The target was an arsenate reductase-like protein from Oceanithermus.

Target sequence: MPTVNFYCKKTCKSCQKAQRWLDERGVDYRFIDYTKQLPPREVIEAALRERGAGALRKRHRRFKELKDAGPEVWLREVEADPNLLGRPILVWPDGRWVMGFGPDWEDLFA

Starting antibody Fv, numbered sequentially along each chain: VH: QVQLVQSGAEVKKPGASVKVSCKASGYTFTKYVIHWVRQAPGQGLEWMGYINPKNGKAKYNEKFKGKATMTSDTSASTAYMELSSLRSDDTAVYYCARAYGIFDKALLYWGQGTTVTVSS VL: DIVMTQSPSTLSASVGDRVTITCKASQSVLDLLAWYQQKPGKAPKLLISDANNLQSGVPSRFSGSGSGTEFTLTISSLQPDDFATYFCQQENKLPLTFGQGTKLEIK

Nothing here was measured; all structures and outcomes are computed predictions.

The first candidate carried H:K31→N in CDR-H1 (H: and L: mark the binder's heavy and light chains, and target residues have no prefix). It was far inferior to the starting design by the score. The lysine had rested against P103 and formed salt bridges with D104 and D107, whereas the asparagine variant could not be placed reliably on the target. A shorter, neutral side chain probably could not replace a positive charge beside this acidic patch. The starting design remained the running best.

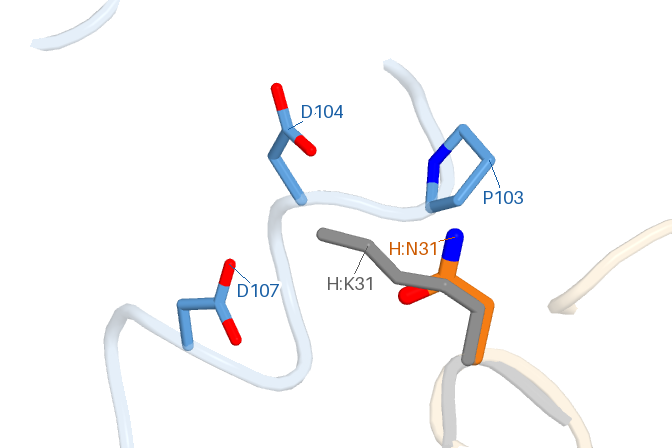
H:K31→N is overlaid on the earlier pose near P103, D104 and D107, with the old side chain gray, the new one orange and target residues blue. Each close-up shows one of several predicted models, with close polar atoms joined by dashes; the description keeps to bonds found in a majority of the models.

H:V33→Y, also in CDR-H1, was inferior to the running best by the score. The valine had only grazed R25, and with tyrosine the predicted binding mode became uncertain. Since there was little contact to lose, the likelier difficulty was accommodating a large ring in place of a small branched side chain.

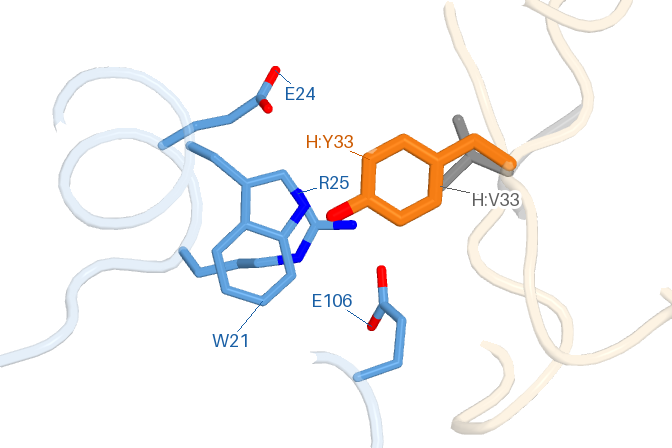
H:V33→Y is overlaid on the earlier pose among W21, E24, R25 and E106.

The next candidate combined H:K105→Y and H:L107→F in CDR-H3, and the score rated it far inferior. H:K105 had formed a salt bridge with E24, while H:L107 had made no consistent contact with the target. No dependable complex emerged for the variant, and the effects of removing the charge and enlarging the nearby residue could not be separated.

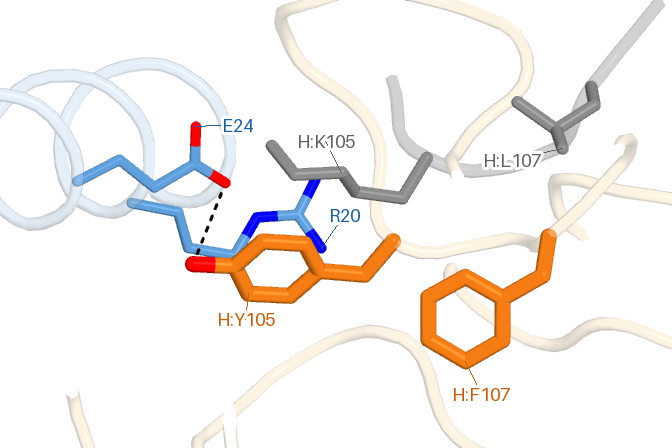
H:K105→Y and H:L107→F are shown with R20 and E24.

In CDR-L3, L:L94→Y proved inferior by a wide margin. The leucine had lain against E24, and the tyrosine variant had no well-defined position on the target. This suggested that the site accepted a compact aliphatic side chain more readily than a longer, rigid aromatic one.

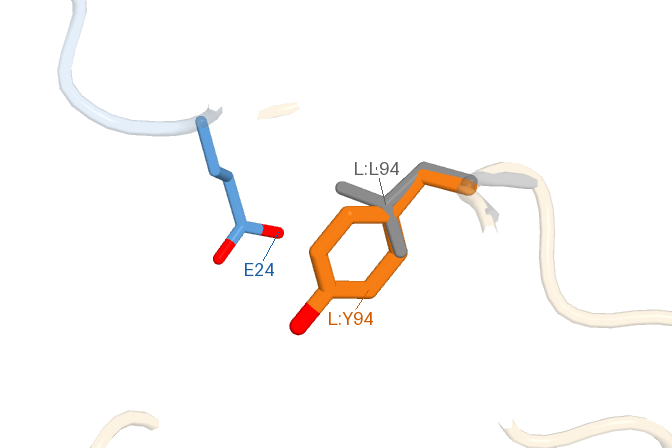
L:L94→Y appears beside E24, superimposed on the earlier pose.

H:K31→T was far inferior to the running best by the score. Threonine could not reproduce the lysine's salt bridges to D104 and D107, and the modelled complex was unreliable. The similar results for two short, neutral residues pointed to a need for the lysine's charge, its reach or both in the starting pose.

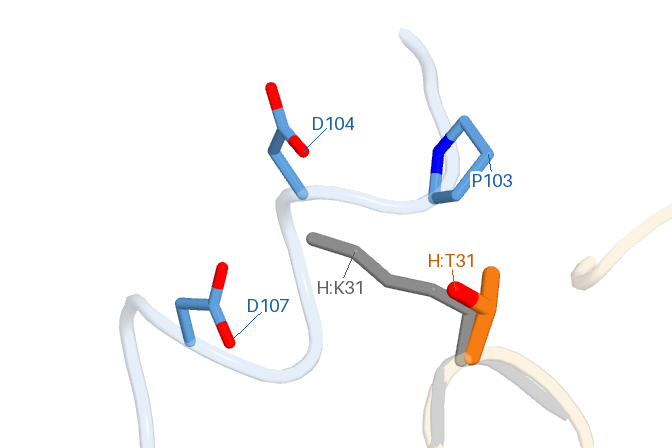
H:K31→T is overlaid on the earlier pose near P103, D104 and D107.

Pairing H:D104→Y in CDR-H3 with L:D31→E in CDR-L1 gave a far inferior candidate. Both aspartates had formed salt bridges, H:D104 with K17 and L:D31 with K13, and the variant's contacts could not be established. Tyrosine removed a negative charge, while glutamate kept one on a longer arm. The former was the greater chemical change, but either could have been responsible.

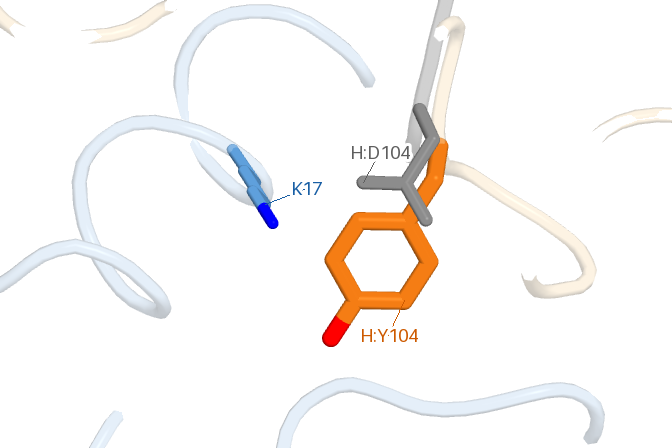
H:D104→Y is shown with K17.

A candidate bearing H:K31→N and the CDR-H2 replacement H:N52→S was also far inferior by the score. H:N52 had hydrogen-bonded to E106, next to the aspartates engaged by H:K31, and the double variant lacked a trustworthy pose. H:K31→N alone had already caused a large drop, so the result showed only that serine did not rescue it.

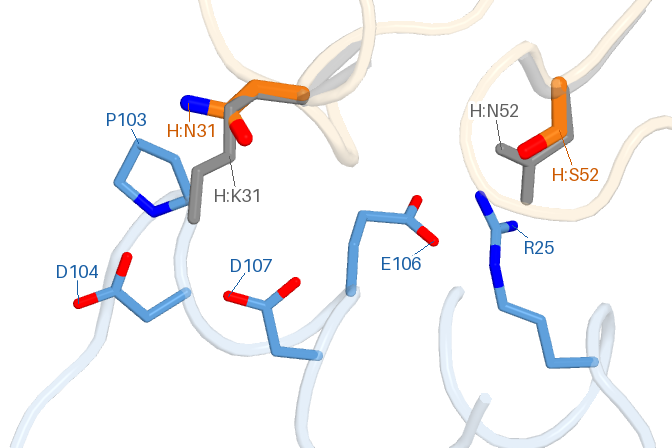
H:K31→N and H:N52→S are superimposed on the earlier pose with R25, P103, D104, E106 and D107.

With L:L94→R, the candidate was far inferior to the running best. Arginine might in principle have paired with E24, against which the leucine had packed, but no reliable arrangement was predicted. Together with the tyrosine result, this suggested that size or shape mattered more here than an available polar group.

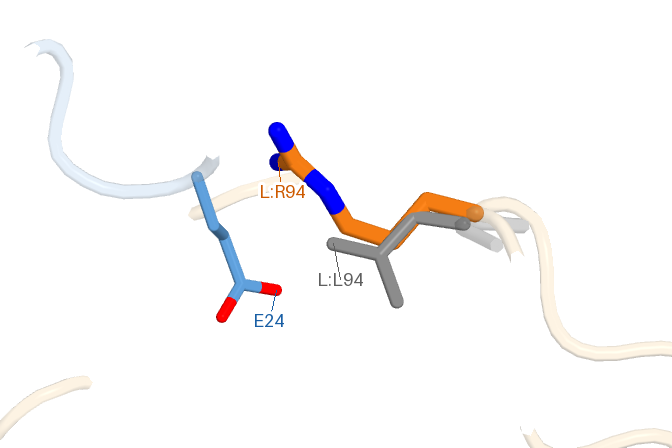
L:L94→R is overlaid on the earlier pose next to E24.

The CDR-H2 replacement H:K54→Y was markedly inferior by the score. It removed a salt bridge to D107 and left the binder's placement in doubt. As at H:K31, the starting pose appeared to depend on a lysine facing the target's acidic stretch, a role that a neutral ring would fill poorly.

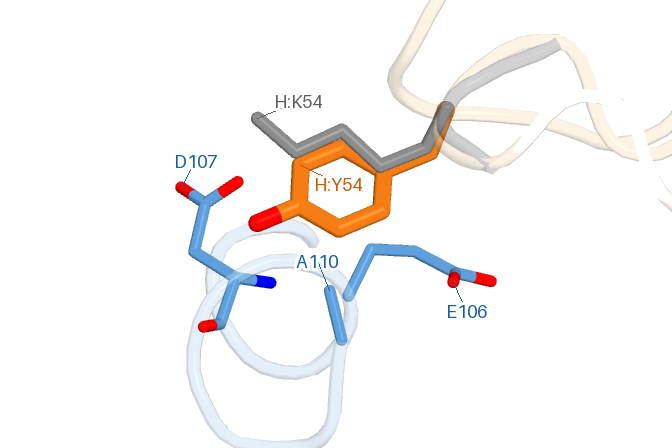
H:K54→Y is overlaid on the earlier pose near E106, D107 and A110.

L:N52→F in CDR-L2 was inferior by a large margin. The asparagine had made no persistent contact with the target, yet the phenylalanine variant could not be positioned with confidence. The contacts did not explain this result.

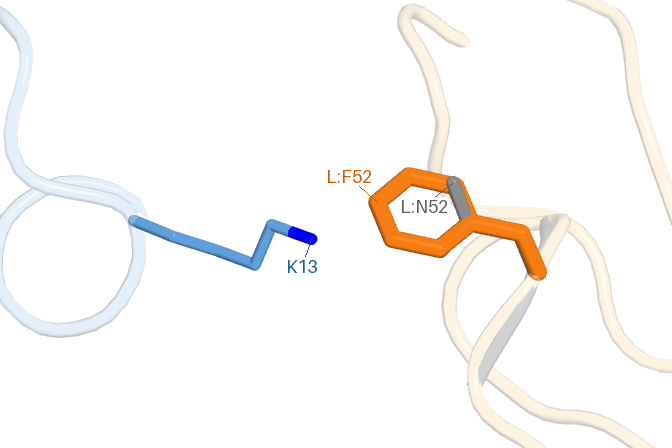
L:N52→F appears near K13, superimposed on the earlier pose.

H:F103→E in CDR-H3 was far inferior by the score, leaving the starting design as the running best. The phenylalanine had nestled among K17, A18, W21, F101 and W105, and no credible complex was obtained with glutamate. The replacement probably both sacrificed extensive nonpolar packing and brought a charge into a largely hydrophobic site, where shedding its water would be costly.

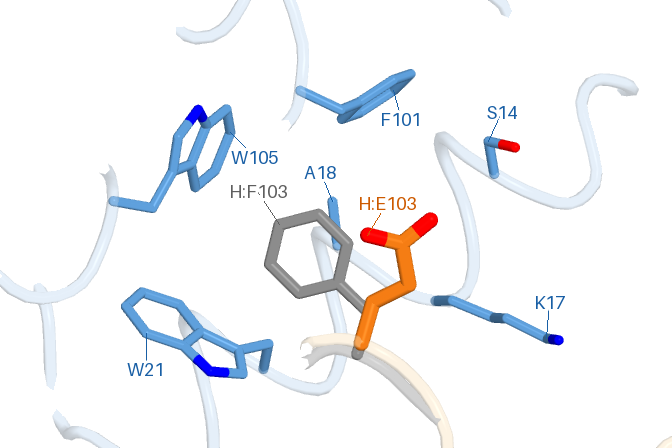
H:F103→E is overlaid on the earlier pose among S14, K17, A18, W21, F101 and W105.

The following candidate joined L:D31→L in CDR-L1 with L:N92→R in CDR-L3 and was superior by the score. In place of the aspartate's salt bridge to K13, L:L31 packed against K13 and Q16 and made a backbone hydrogen bond with Q16. L:R92 only brushed R20, to which the asparagine had hydrogen-bonded.

The pose also shifted. H:F103 lost its packing against K17 but gained contact with G102 and P103 and a backbone hydrogen bond with R20. Meanwhile, H:K31 no longer rested on P103, and H:Y50 lost its hydrogen bond to R25. Leucine plausibly suited the methylene portions of K13 and Q16, although the gain could not be assigned to either replacement alone. Both were carried forward in the new running best.

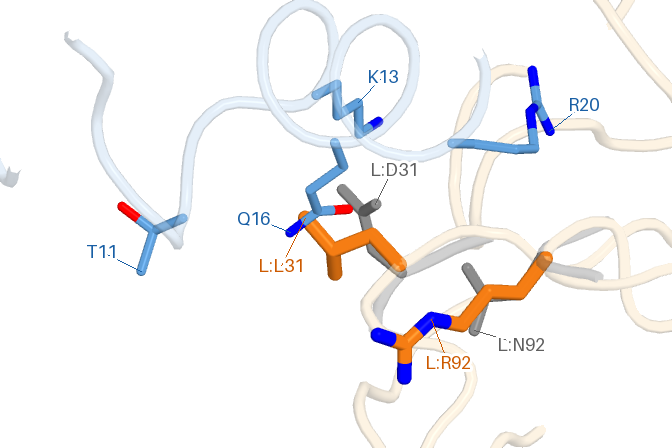
L:D31→L and L:N92→R are shown with T11, K13, Q16 and R20, with the old binder superimposed on the new pose.

Against this running best, L:L32→G in CDR-L1 was far inferior. The leucine had covered Q16 and K17 in the shifted pose, and the glycine variant had no clear binding mode. Removing the side chain would eliminate that packing and might also make the loop more flexible.

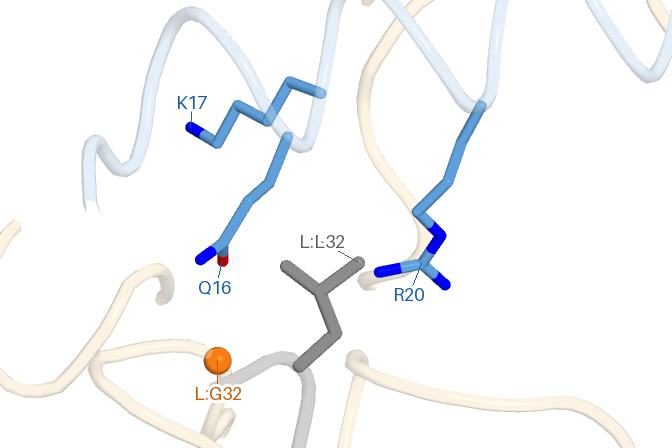
L:L32→G is shown with Q16, K17 and R20.

L:L31→A was roughly level with the running best by the score. Alanine kept the backbone hydrogen bond with Q16 but gave up the packing against K13 and Q16, and a hydrogen bond from L:N53 to K13 also disappeared. The leucine's bulk therefore seemed to add little, whereas the backbone interaction needed no large side chain. The running best retained L:L31.

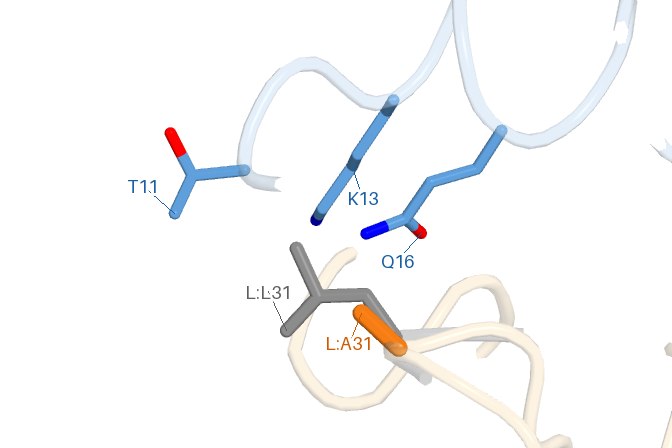
L:L31→A appears with T11, K13 and Q16.

H:K105→Y, now made alone, was superior by the score and entered the running best. The lysine had packed against R20 and formed a salt bridge with E24, while the tyrosine packed against both and hydrogen-bonded to E24. Its ring probably offered a broader surface and kept a polar partner for the glutamate without placing a positive charge beside the arginine. The earlier, far inferior candidate with this tyrosine had also carried H:L107→F and lacked the two light-chain replacements, so either difference could explain the contrast.

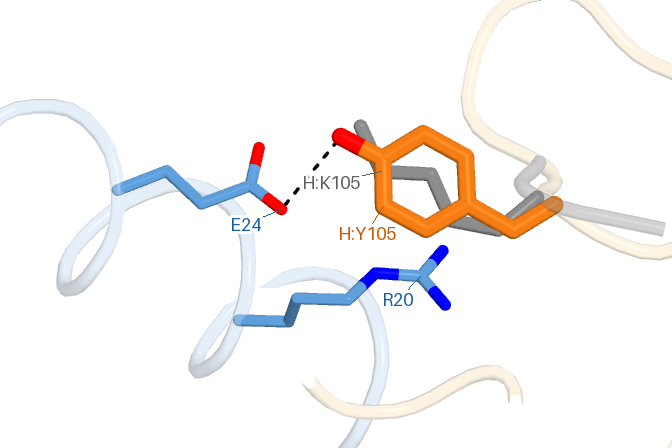
H:K105→Y is shown beside R20 and E24.

At the same position, H:Y105→E was far inferior to the updated running best. The tyrosine's contacts with R20 and E24 gave way to an uncertain complex. Glutamate could in principle have paired with R20, but loss of the ring and repulsion from E24 probably outweighed any such attraction.

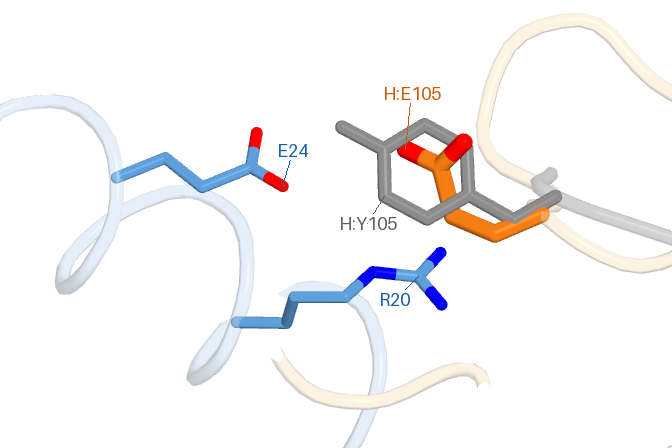
H:Y105→E is drawn with R20 and E24.

The score likewise rated H:Y105→D far inferior, and the tyrosine was kept. Aspartate offered the same charge as glutamate with even less packing surface, and again no reliable pose resulted. Both acids thus seemed ill suited to a position where lysine and tyrosine had each been able to donate a hydrogen bond to E24.

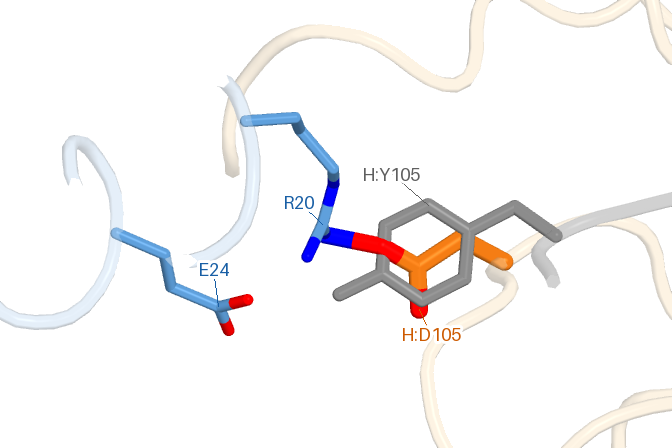
H:Y105→D appears alongside R20 and E24.

L:N53→D in CDR-L2 was superior by the score and was carried forward. The asparagine had made only marginal contact with K13 in the running best, whereas the aspartate formed a salt bridge with it. Because the two side chains are nearly the same size, the gain most likely came from adding a complementary charge without disturbing the fit.

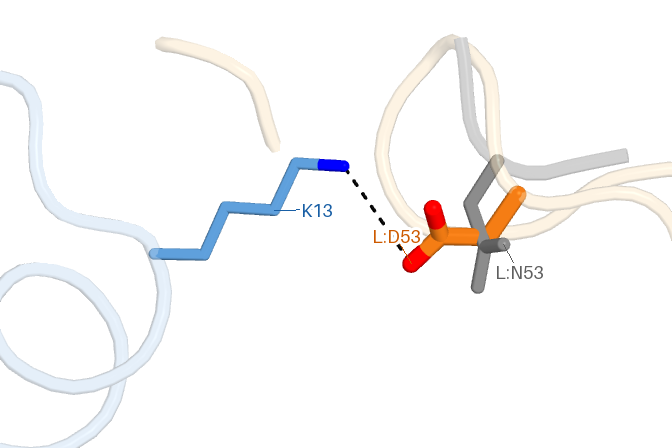
L:N53→D is shown with K13.

This candidate was the best overall and was far superior to the starting design by the score. It carried H:K105→Y, L:D31→L, L:N53→D and L:N92→R, and its interface was predicted with confidence.

Final sequences: VH: QVQLVQSGAEVKKPGASVKVSCKASGYTFTKYVIHWVRQAPGQGLEWMGYINPKNGKAKYNEKFKGKATMTSDTSASTAYMELSSLRSDDTAVYYCARAYGIFDYALLYWGQGTTVTVSS VL: DIVMTQSPSTLSASVGDRVTITCKASQSVLLLLAWYQQKPGKAPKLLISDANDLQSGVPSRFSGSGSGTEFTLTISSLQPDDFATYFCQQERKLPLTFGQGTKLEIK

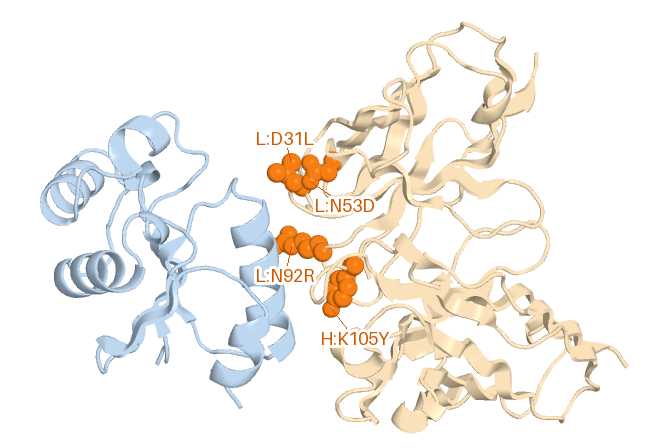
The whole final complex is shown with the target pale blue, the binder pale orange and the side chains that differ from the start as orange spheres.

Overall, the predictions favored a binder that covered the target's helical face at K13, Q16, K17, R20, W21 and E24 with CDR-H3 and the light-chain loops. They favored an aromatic anchor at H:F103, lying against W21, F101, G102, P103 and E106, and a ring with a hydrogen-bonding hydroxyl at H:Y105, spanning R20 and E24. The target's lysines were best matched by acidic and polar partners: H:D104, L:D50 and H:Y100 for K17, and L:D53 and L:N52 for K13. L:L30, L:L31 and L:L32 supplied nonpolar packing around Q16, although alanine served about as well as L:L31.

The predictions disfavored acids in place of H:F103 or H:Y105 and glycine in place of L:L32. In the starting pose, they also disfavored larger residues at H:V33, L:N52 and L:L94, and loss of H:K31 or H:K54 opposite the target's acidic patch. Of those five positions, only L:N52 was among the final contacts, and none was retested after the pose shifted, so those restrictions may not all apply to the final design.